# Mutating a minibinder against a SnoaL-like protein

The target is a SnoaL-like domain-containing protein from leotiomyceta.

Target sequence: MSGLDLATSQTEWPTTPVPDAVKKFIDEFFIVMDNNTPDAGERLAADFFTPTASFTITGGTYVGTEEIKISRIAAWKVVTSRAHRYLKVYTCKEDASDLLTIGLADMGLINGKTLQGNFISRIVFEDVNAPYGELRMKLFQAWGDSGPLIRALQEGQ

Starting binder sequence: GESREEFVRELRADVEQFLDAMFEFLDELKRAGGDDDDEFIEELEEFLEEQEKQIKEAIREFVEES

Predicted starting complex, target first:
């Protein structure tokens, strides 16, 4: 995947240094979140979250490995494509272990319409200094602006 | 470096802009809706109020735990 297509390729980062491993982790996380594959939930639980992590998305909160594994089953019911981008990242921690983000999601729908919507997310790492491949979130929360989605679904009827 | 006061002000402005956009869509539906839309509008309003509550709690925790 080229660097220009990654979730953080054009992100405005805070002046507090964010480790490159964290940026790569976020890019890989959204590759899994934005692609409709049979193993997406398994990969989320195994590669991105701690065993007791909390994962909040539209539709609810999933806590722990087994709930996170099944969190993507409904994700593609009306949405056929996704591309998330972080526009701006904030942190109040000097090690950047707790991030608040402002982003855009581009979506394609089963009715043929496309849309772009804003979202906010929060990420908290278990150990932000863990070696690459061992980084895990203990918390991920995301809230999207449902207006563009509802409008696009209504227009496609 | 940006001062903490300016940082928090900028963050709050970004969040308020997001929340305003979310609720403007609800207002748009209320202005355009007929009788058949009342139950949907009420459900959407409850959903958006819960989303707002969750966002505000997350922001509070994010800022206060620095």
């Amino acid at each position: 995947m080229s660097g220009l297509d990654l979730a953080t390729s054009q992100t405005e980062w805070p002046t507090t240094p964010v480790p490159d491993a964290v940026k790569k982790f976020i890019d890989e996380f959204f590759i899994v979140m934005d692609n409709n594959t049979p193993d997406a939930g398994e990969r989320l639980a195994a590669d991105f979250f701690t065993p007791t992590a909390s994962f909040t998305i539209t539709g609810g909160t999933y806590v722990g490995t087994e709930e996170i594994k099944i969190s993507r089953i409904a994700a593609w019911k009306v949405v056929t494509s996704r591309a998330h981008r972080y526009l701006k990242v904030y942190t109040c921690k000097e090690d950047a272990s707790d991030l608040l983000t402002i982003g855009l999601a581009d979506m394609g729908l089963i009715n043929g319409k496309t849309l772009q919507g804003n979202f906010i997310s929060r990420i908290v790492f278990e150990d932000v200094n863990a070696p690459y491949g061992e980084l895990r979130m203990k918390l991920f929360q995301a809230w999207g602006d449902s207006g563009p989605l509802i409008r696009a679904l209504q227009e496609g009827q | 470096g940006e001062s903490r006061e300016e940082f928090v002000r900028e963050l709050r402005a970004d969040v308020e802009q997001f929340l305003d956009a979310m609720f403007e869509f609800l207002d748009e539906l209320k202005r355009a809706g007929g009788d058949d839309d009342d139950e949907f509008i009420e459900e959407l309003e409850e959903f958006l109020e819960e989303q707002e509550k969750q966002i505000k709690e997350a922001i509070r925790e994010f800022v206060e735990e620095s």

Every structure and effect described here is a computed prediction, and none has been confirmed by experiment.

## Step 1: Phe40 to Leu, Glu61 to Asp

The starting binder is the first template. In its second helix, Phe40 rests against target Ile150 and Glu61 forms a salt bridge with target Arg122. The predicted effect of shortening both is negative. Leu40 loses steady contact and Asp61 only grazes Arg122, so reduced reach probably matters at one or both positions.

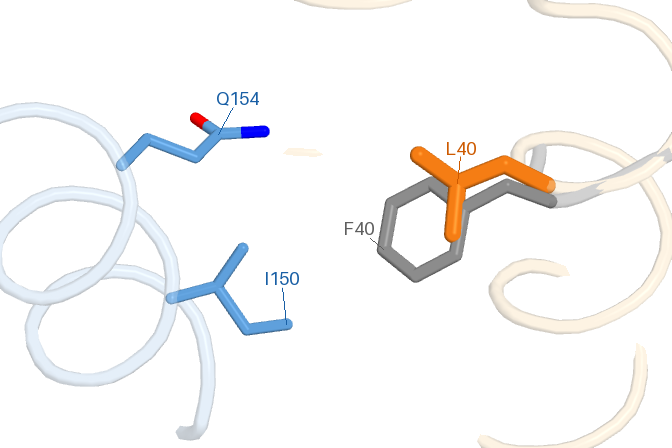
Phe40 to Leu beside Ile150 and Gln154, with the old side chain gray, the new one orange and target residues blue. Dashes in these pictures mark polar contacts in a single prediction; the description keeps to bonds found in a majority of the models.

## Step 2: Glu28 to Lys, Ile55 to Thr

Binder Glu28 pairs with target Arg151, while binder Ile55 leans on target Trp143. These mutations are expected to hurt badly, and the binder can no longer be placed reliably. Lysine could repel the arginine, and threonine offers the tryptophan less nonpolar surface.

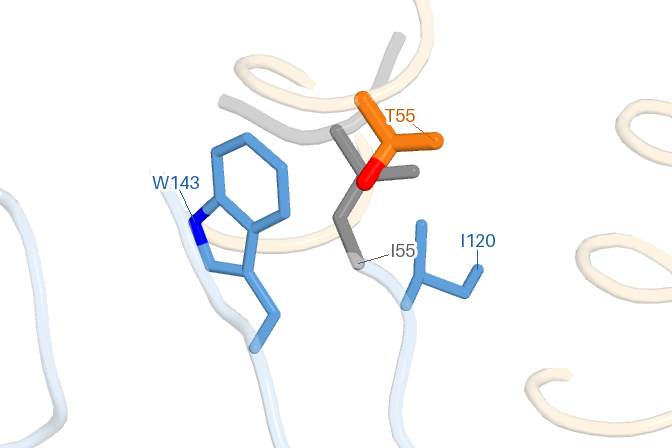
Ile55 to Thr near target Ile120 and Trp143, with the variant overlaid on the earlier pose.

## Step 3: Phe7 to Glu, Leu11 to Val

In the binder's first helix, Phe7 contacts target Tyr90 and Cys92, and Leu11 contacts target Tyr90 and Leu100. The variant comes out ahead in the prediction and becomes the template.

Val11 keeps both partners, while Glu7 brushes target Pro14, Thr15, Tyr90 and Thr91. Binder Glu10 now lies against Tyr90, and binder Ser66 leaves Cys92. Less bulk may let the helix settle around the tyrosine, though neither mutation can be credited alone.

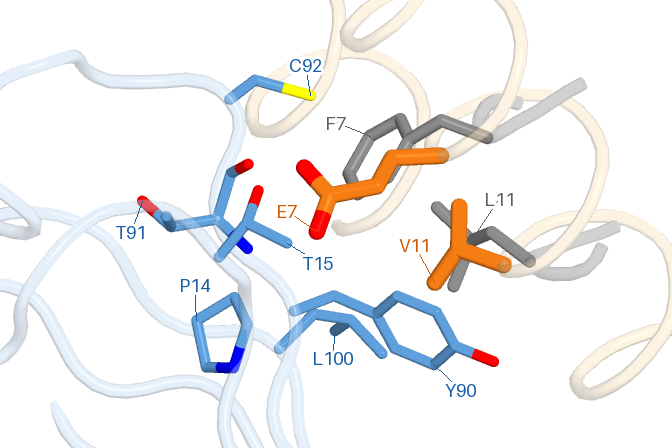
Phe7 to Glu and Leu11 to Val, with target Pro14, Thr15, Tyr90, Thr91, Cys92 and Leu100.

## Step 4: Phe18 to Tyr, Glu65 to Lys

Binder Phe18 sits among target Asn118, Phe119, Ile120, Gly144 and Asp145, whereas binder Glu65 has no regular partner. The pair is predicted to weaken binding greatly, leaving the arrangement of the complex uncertain. The ring's snug site may lack room for a hydroxyl, although the charge reversal could also contribute.

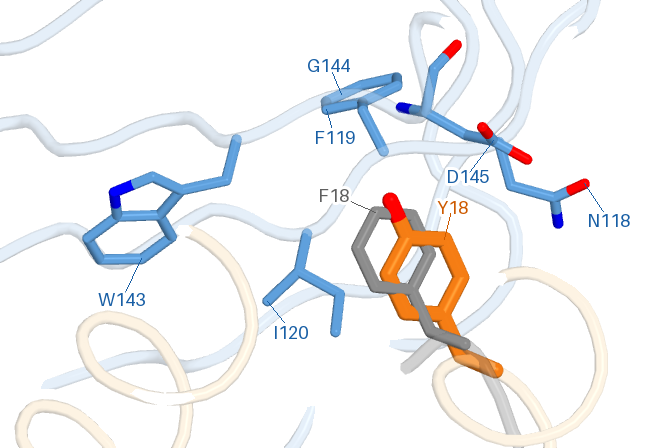
Phe18 to Tyr among target Asn118, Phe119, Ile120, Trp143, Gly144 and Asp145.

## Step 5: Val11 to Leu, Ala13 to Glu

Binder Val11 touches target Tyr90 and Leu100, and binder Ala13 makes no lasting contact. The predicted effect is strongly negative. Leu11 keeps the same partners, Glu13 finds none, and binder Glu7 gains a hydrogen bond to the backbone of target Thr15. These contacts do not explain the loss, though it fits a preference for a small residue at position 11.

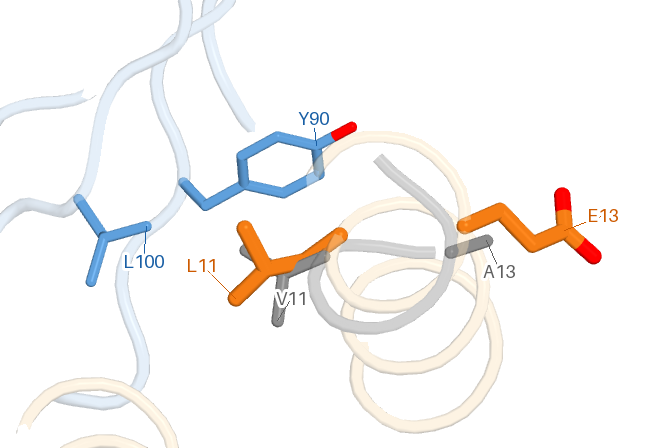
Val11 to Leu and Ala13 to Glu, with target Tyr90 and Leu100.

## Step 6: Ala21 to Gly, Ala58 to Asp

Binder Ala21 grazes target Asp145, and binder Ala58 lies against target Trp143. This variant falls far behind in the prediction, with no dependable binding geometry. Aspartate forces a charge against the tryptophan where a methyl group sat, which is probably costly, and glycine may loosen the first helix.

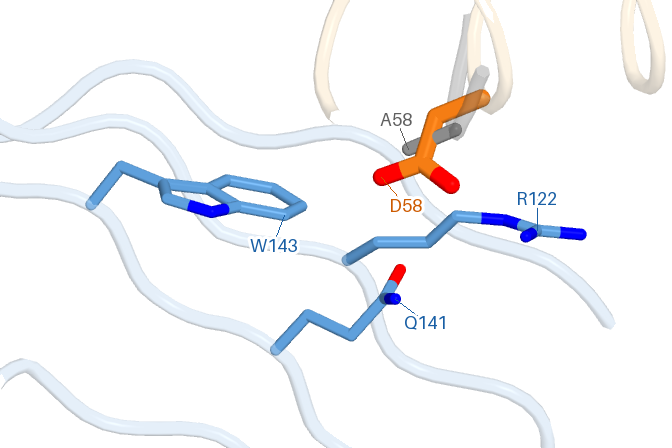
Ala58 to Asp near target Arg122, Gln141 and Trp143, with the variant superimposed on the earlier pose.

## Step 7: Gln51 to Val, Ile59 to Met

Binder Gln51 contacts target Trp143, and binder Ile59 contacts target Leu100. Replacing them is expected to hurt considerably. Val51 still meets the tryptophan, but Met59 scarcely reaches Leu100, and binder Met22 loses contact with target Asp145. Both replacements are hydrophobic, which suggests that shape matters here as well as nonpolar character.

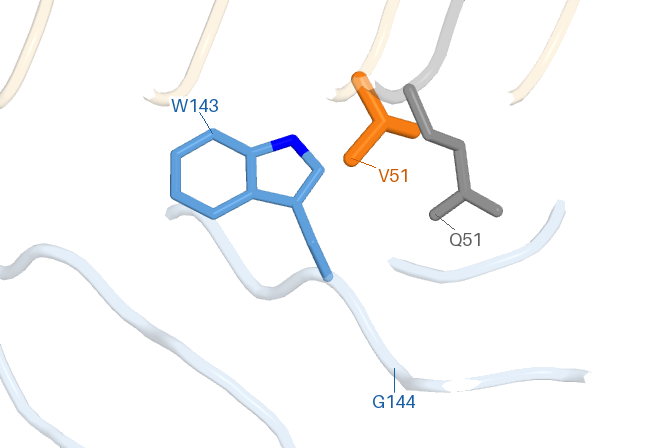
Gln51 to Val beside target Trp143 and Gly144.

## Step 8: Leu48 to Ile, Ala58 to Asp

Binder Leu48 makes glancing contact with target Ser146, and Ala58 sits against target Trp143. Together the mutations are predicted to weaken binding sharply, and the binder's position becomes uncertain. Asp58 has now accompanied a large loss with two different companions, making a charge beside Trp143 the likely cause, although it is never tested alone.

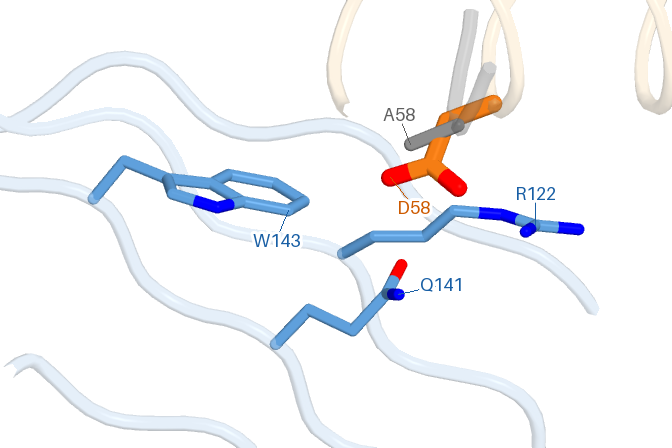
Ala58 to Asp with target Arg122, Gln141 and Trp143, the variant being laid over the earlier pose.

## Step 9: Ala21 to Ser, Phe47 to Val

Both binder residues touch the target lightly, Ala21 at Asp145 and Phe47 at Thr58 and Ser146. The predicted effect is large and negative. Ser21 gains a hydrogen bond to Asp145, but Val47 loses contact, and binder Glu65 comes close to the similarly charged target Asp98. Phe47 may also brace the binder's own helices, a role that a new hydrogen bond would not replace.

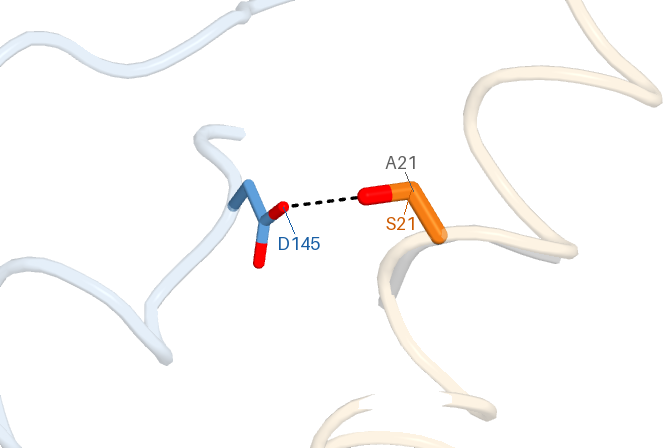
Ala21 to Ser beside target Asp145.

## Step 10: Leu44 to Val, Phe62 to Leu

Binder Leu44 meets target Ile150. Binder Phe62 nestles among target Tyr90, Thr91, Cys92, Asp98, Leu99 and Leu100. The variant comes out far behind in the prediction and cannot be positioned with confidence. Both mutations remove nonpolar bulk, and leucine probably cannot fill the space of the flat ring.

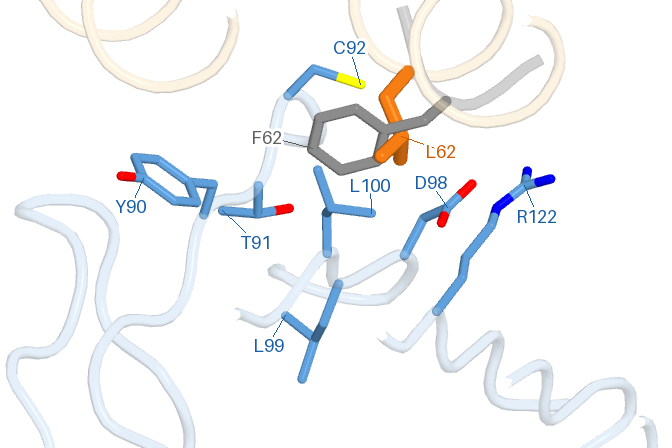
Phe62 to Leu among target Tyr90, Thr91, Cys92, Asp98, Leu99, Leu100 and Arg122.

## Step 11: Phe62 to Met, Glu65 to Phe

Binder Phe62 occupies the site around target Tyr90 and Leu100, while binder Glu65 has no steady partner. This combination is expected to hurt severely, and no reliable complex emerges. Flexible methionine may be a poor substitute for the ring, and a phenylalanine one helical turn away apparently does not compensate.

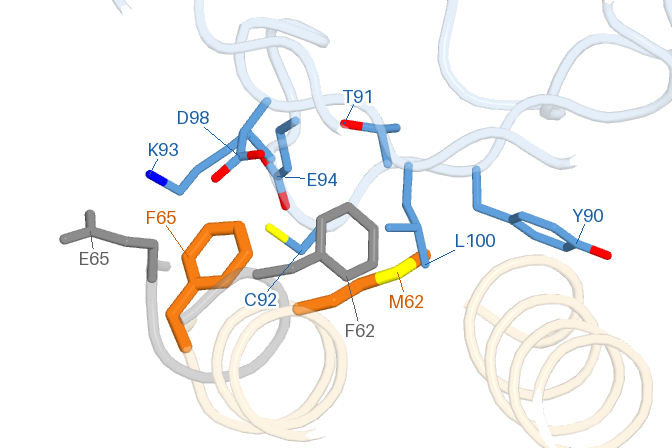
Phe62 to Met and Glu65 to Phe, with target Tyr90, Thr91, Cys92, Lys93, Glu94, Asp98 and Leu100.

## Step 12: Ser3 to Gln, Asp14 to Lys

Binder Ser3 has no consistent contact. Binder Asp14 hydrogen bonds to target Tyr90 and lies against both that residue and Ile102. The pair is predicted to weaken binding substantially.

Gln3 gains a hydrogen bond to target Thr15, and binder Glu10 takes over the one to Tyr90, but Lys14 retains only Ile102. It also brings positive charge near target Lys88, which pairs with Asp14 in the starting design, so repulsion is a plausible cause.

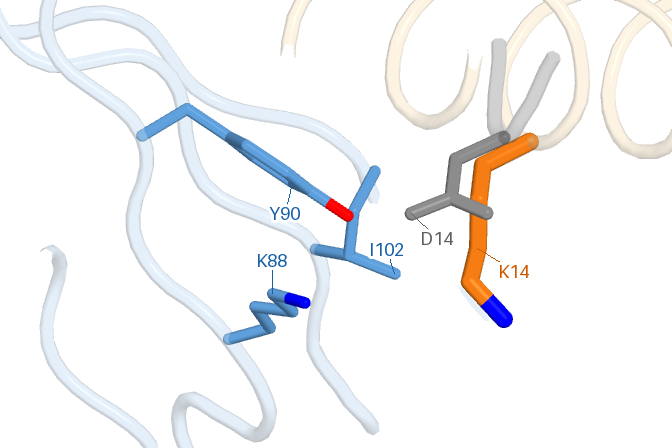
Asp14 to Lys with target Lys88, Tyr90 and Ile102.

## Step 13: Ala32 to Glu, Glu61 to Ala

Binder Ala32 makes no steady contact, and binder Glu61 forms a salt bridge with target Arg122. The predicted effect is positive, and this variant becomes the template.

Glu32 joins binder Glu28 in pairing with target Arg151, and binder Ser66 returns to target Cys92. Ala61 only skims Arg122, which binder Glu65 engages in the new template. The added bridge may drive the gain, but it is not isolated. Since Glu61 can be spared here, the loss in step 1 may owe more to Phe40.

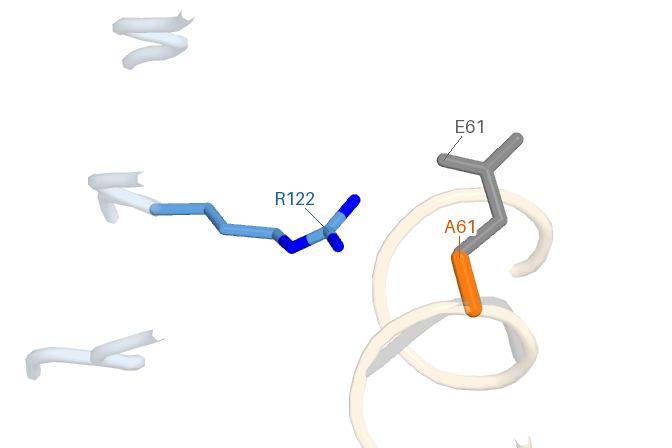
Glu61 to Ala beside target Arg122.

## Step 14: Arg4 to Ile, Ala61 to Glu

Binder Arg4 hydrogen bonds to the backbone of target Cys92 and pairs with target Glu94, while binder Ala61 grazes target Arg122. The predicted effect is about neutral, so the template stays. Ile4 trades those polar interactions for simple contact with Cys92, and Glu61 restores its salt bridge. The mutations may cancel out, or both may matter little.

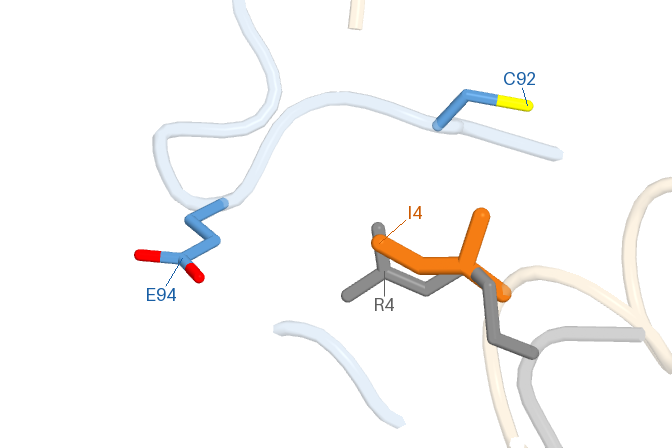
Arg4 to Ile with target Cys92 and Glu94.

## Step 15: Gln54 to Asn, Ile55 to Ala

Both binder residues lie against target Trp143, and Gln54 also hydrogen bonds to it. Shortening them is expected to hurt a great deal, and the placement of the binder becomes unreliable. Asparagine may fall short of the hydrogen bond, while alanine, like threonine in step 2, would cover less of the tryptophan.

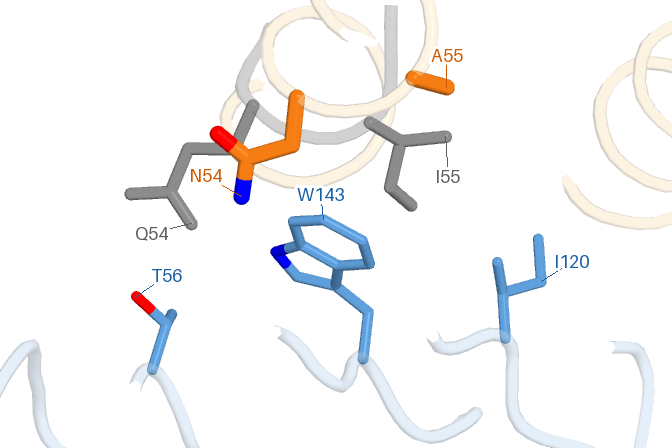
Gln54 to Asn and Ile55 to Ala near target Thr56, Ile120 and Trp143, with the variant overlaid on the earlier pose.

## Step 16: Val11 to Ile, Phe18 to Leu

Binder Val11 contacts target Tyr90 and Leu100, and binder Phe18 spans target Asn118 to Ile120, Gly144 and Asp145. The variant lands far behind in the prediction.

Ile11 keeps its partners, but Leu18 no longer reaches Phe119. Around target Tyr90, binder Glu7 gains contact and Glu10 replaces Asp14 as the hydrogen-bond partner. Binder Ser66 leaves target Cys92, and binder Glu65 pairs with target Lys93. Extra bulk at position 11, an underfilled site at 18, or both may be shifting the binder.

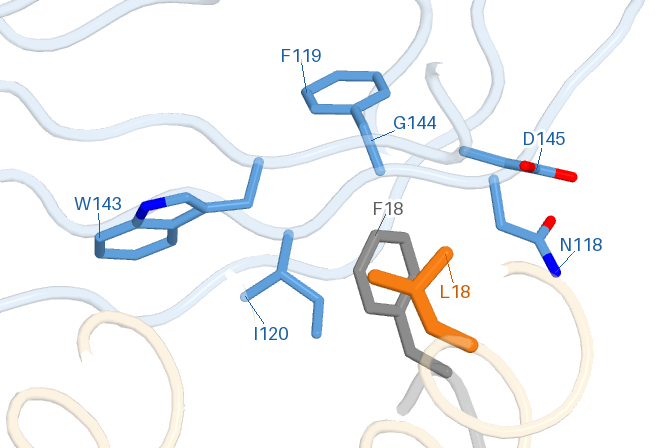
Phe18 to Leu among target Asn118, Phe119, Ile120, Trp143, Gly144 and Asp145.

## Step 17: Glu7 to Asp, Phe62 to Glu

Binder Glu7 hydrogen bonds to target Thr15, and binder Phe62 fills the site lined by target Tyr90, Asp98 and Leu100. These mutations are predicted to weaken binding drastically, with no trustworthy arrangement of the complex. Glu62 would place a negative charge in a largely nonpolar site beside Asp98, and the shorter Asp7 may miss Thr15.

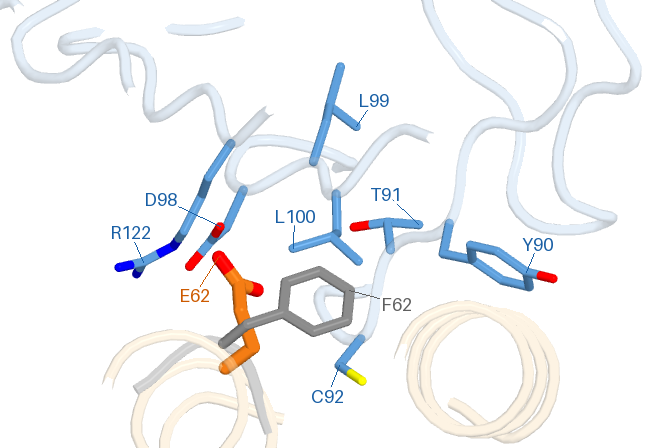
Phe62 to Glu among target Tyr90, Thr91, Cys92, Asp98, Leu99, Leu100 and Arg122, with the variant superimposed on the earlier pose.

## The final design

The best design is the template from step 13, which carries Phe7 to Glu, Leu11 to Val, Ala32 to Glu and Glu61 to Ala. It comes out far ahead of the starting binder in the prediction, with a confidently modelled interface.

Final binder sequence: GESREEEVREVRADVEQFLDAMFEFLDELKREGGDDDDEFIEELEEFLEEQEKQIKEAIRAFVEES

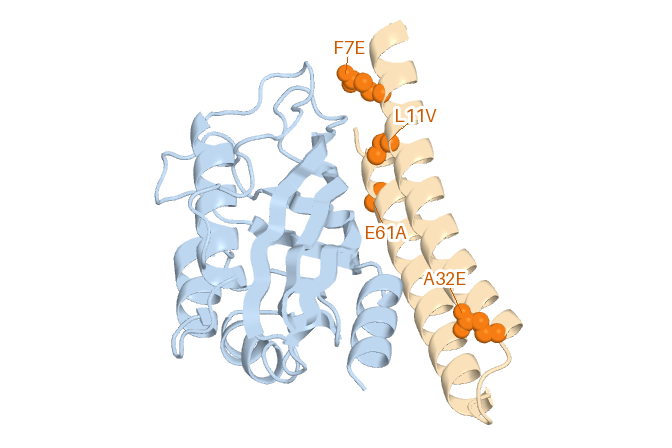
The whole final complex, with the target pale blue, the binder pale orange and side chains that differ from the start as orange spheres.

## What this target wants from a binder

Because the mutations come in pairs, preferences at single positions are inferences. The predictions favor phenylalanine at binder position 18, against target Asn118 to Ile120, and at position 62, beside target Tyr90 and Leu100. Every variant replacing either ring falls far behind.

At target Trp143, they favor binder Gln54 for hydrogen bonding, with Ile55 and Ala58 for close nonpolar contact. Binder Val11 and Ile59 suit target Leu100, and Phe25 and Leu44 cover target Ile150. Phe40, Phe47 and Gln51 also seem worth keeping.

The favored polar partners are binder Asp14 for target Lys88 and Tyr90, Glu28 and Glu32 for target Arg151, and Glu7 for target Thr15. Binder positions 4 and 61 appear more tolerant.

The predictions argue against negative charge at binder positions 58 and 62, positive charge at 14 and 28, extra bulk at 11, and shorter side chains at 54 and 55. An added hydrogen bond elsewhere is not expected to make up for disturbing these positions.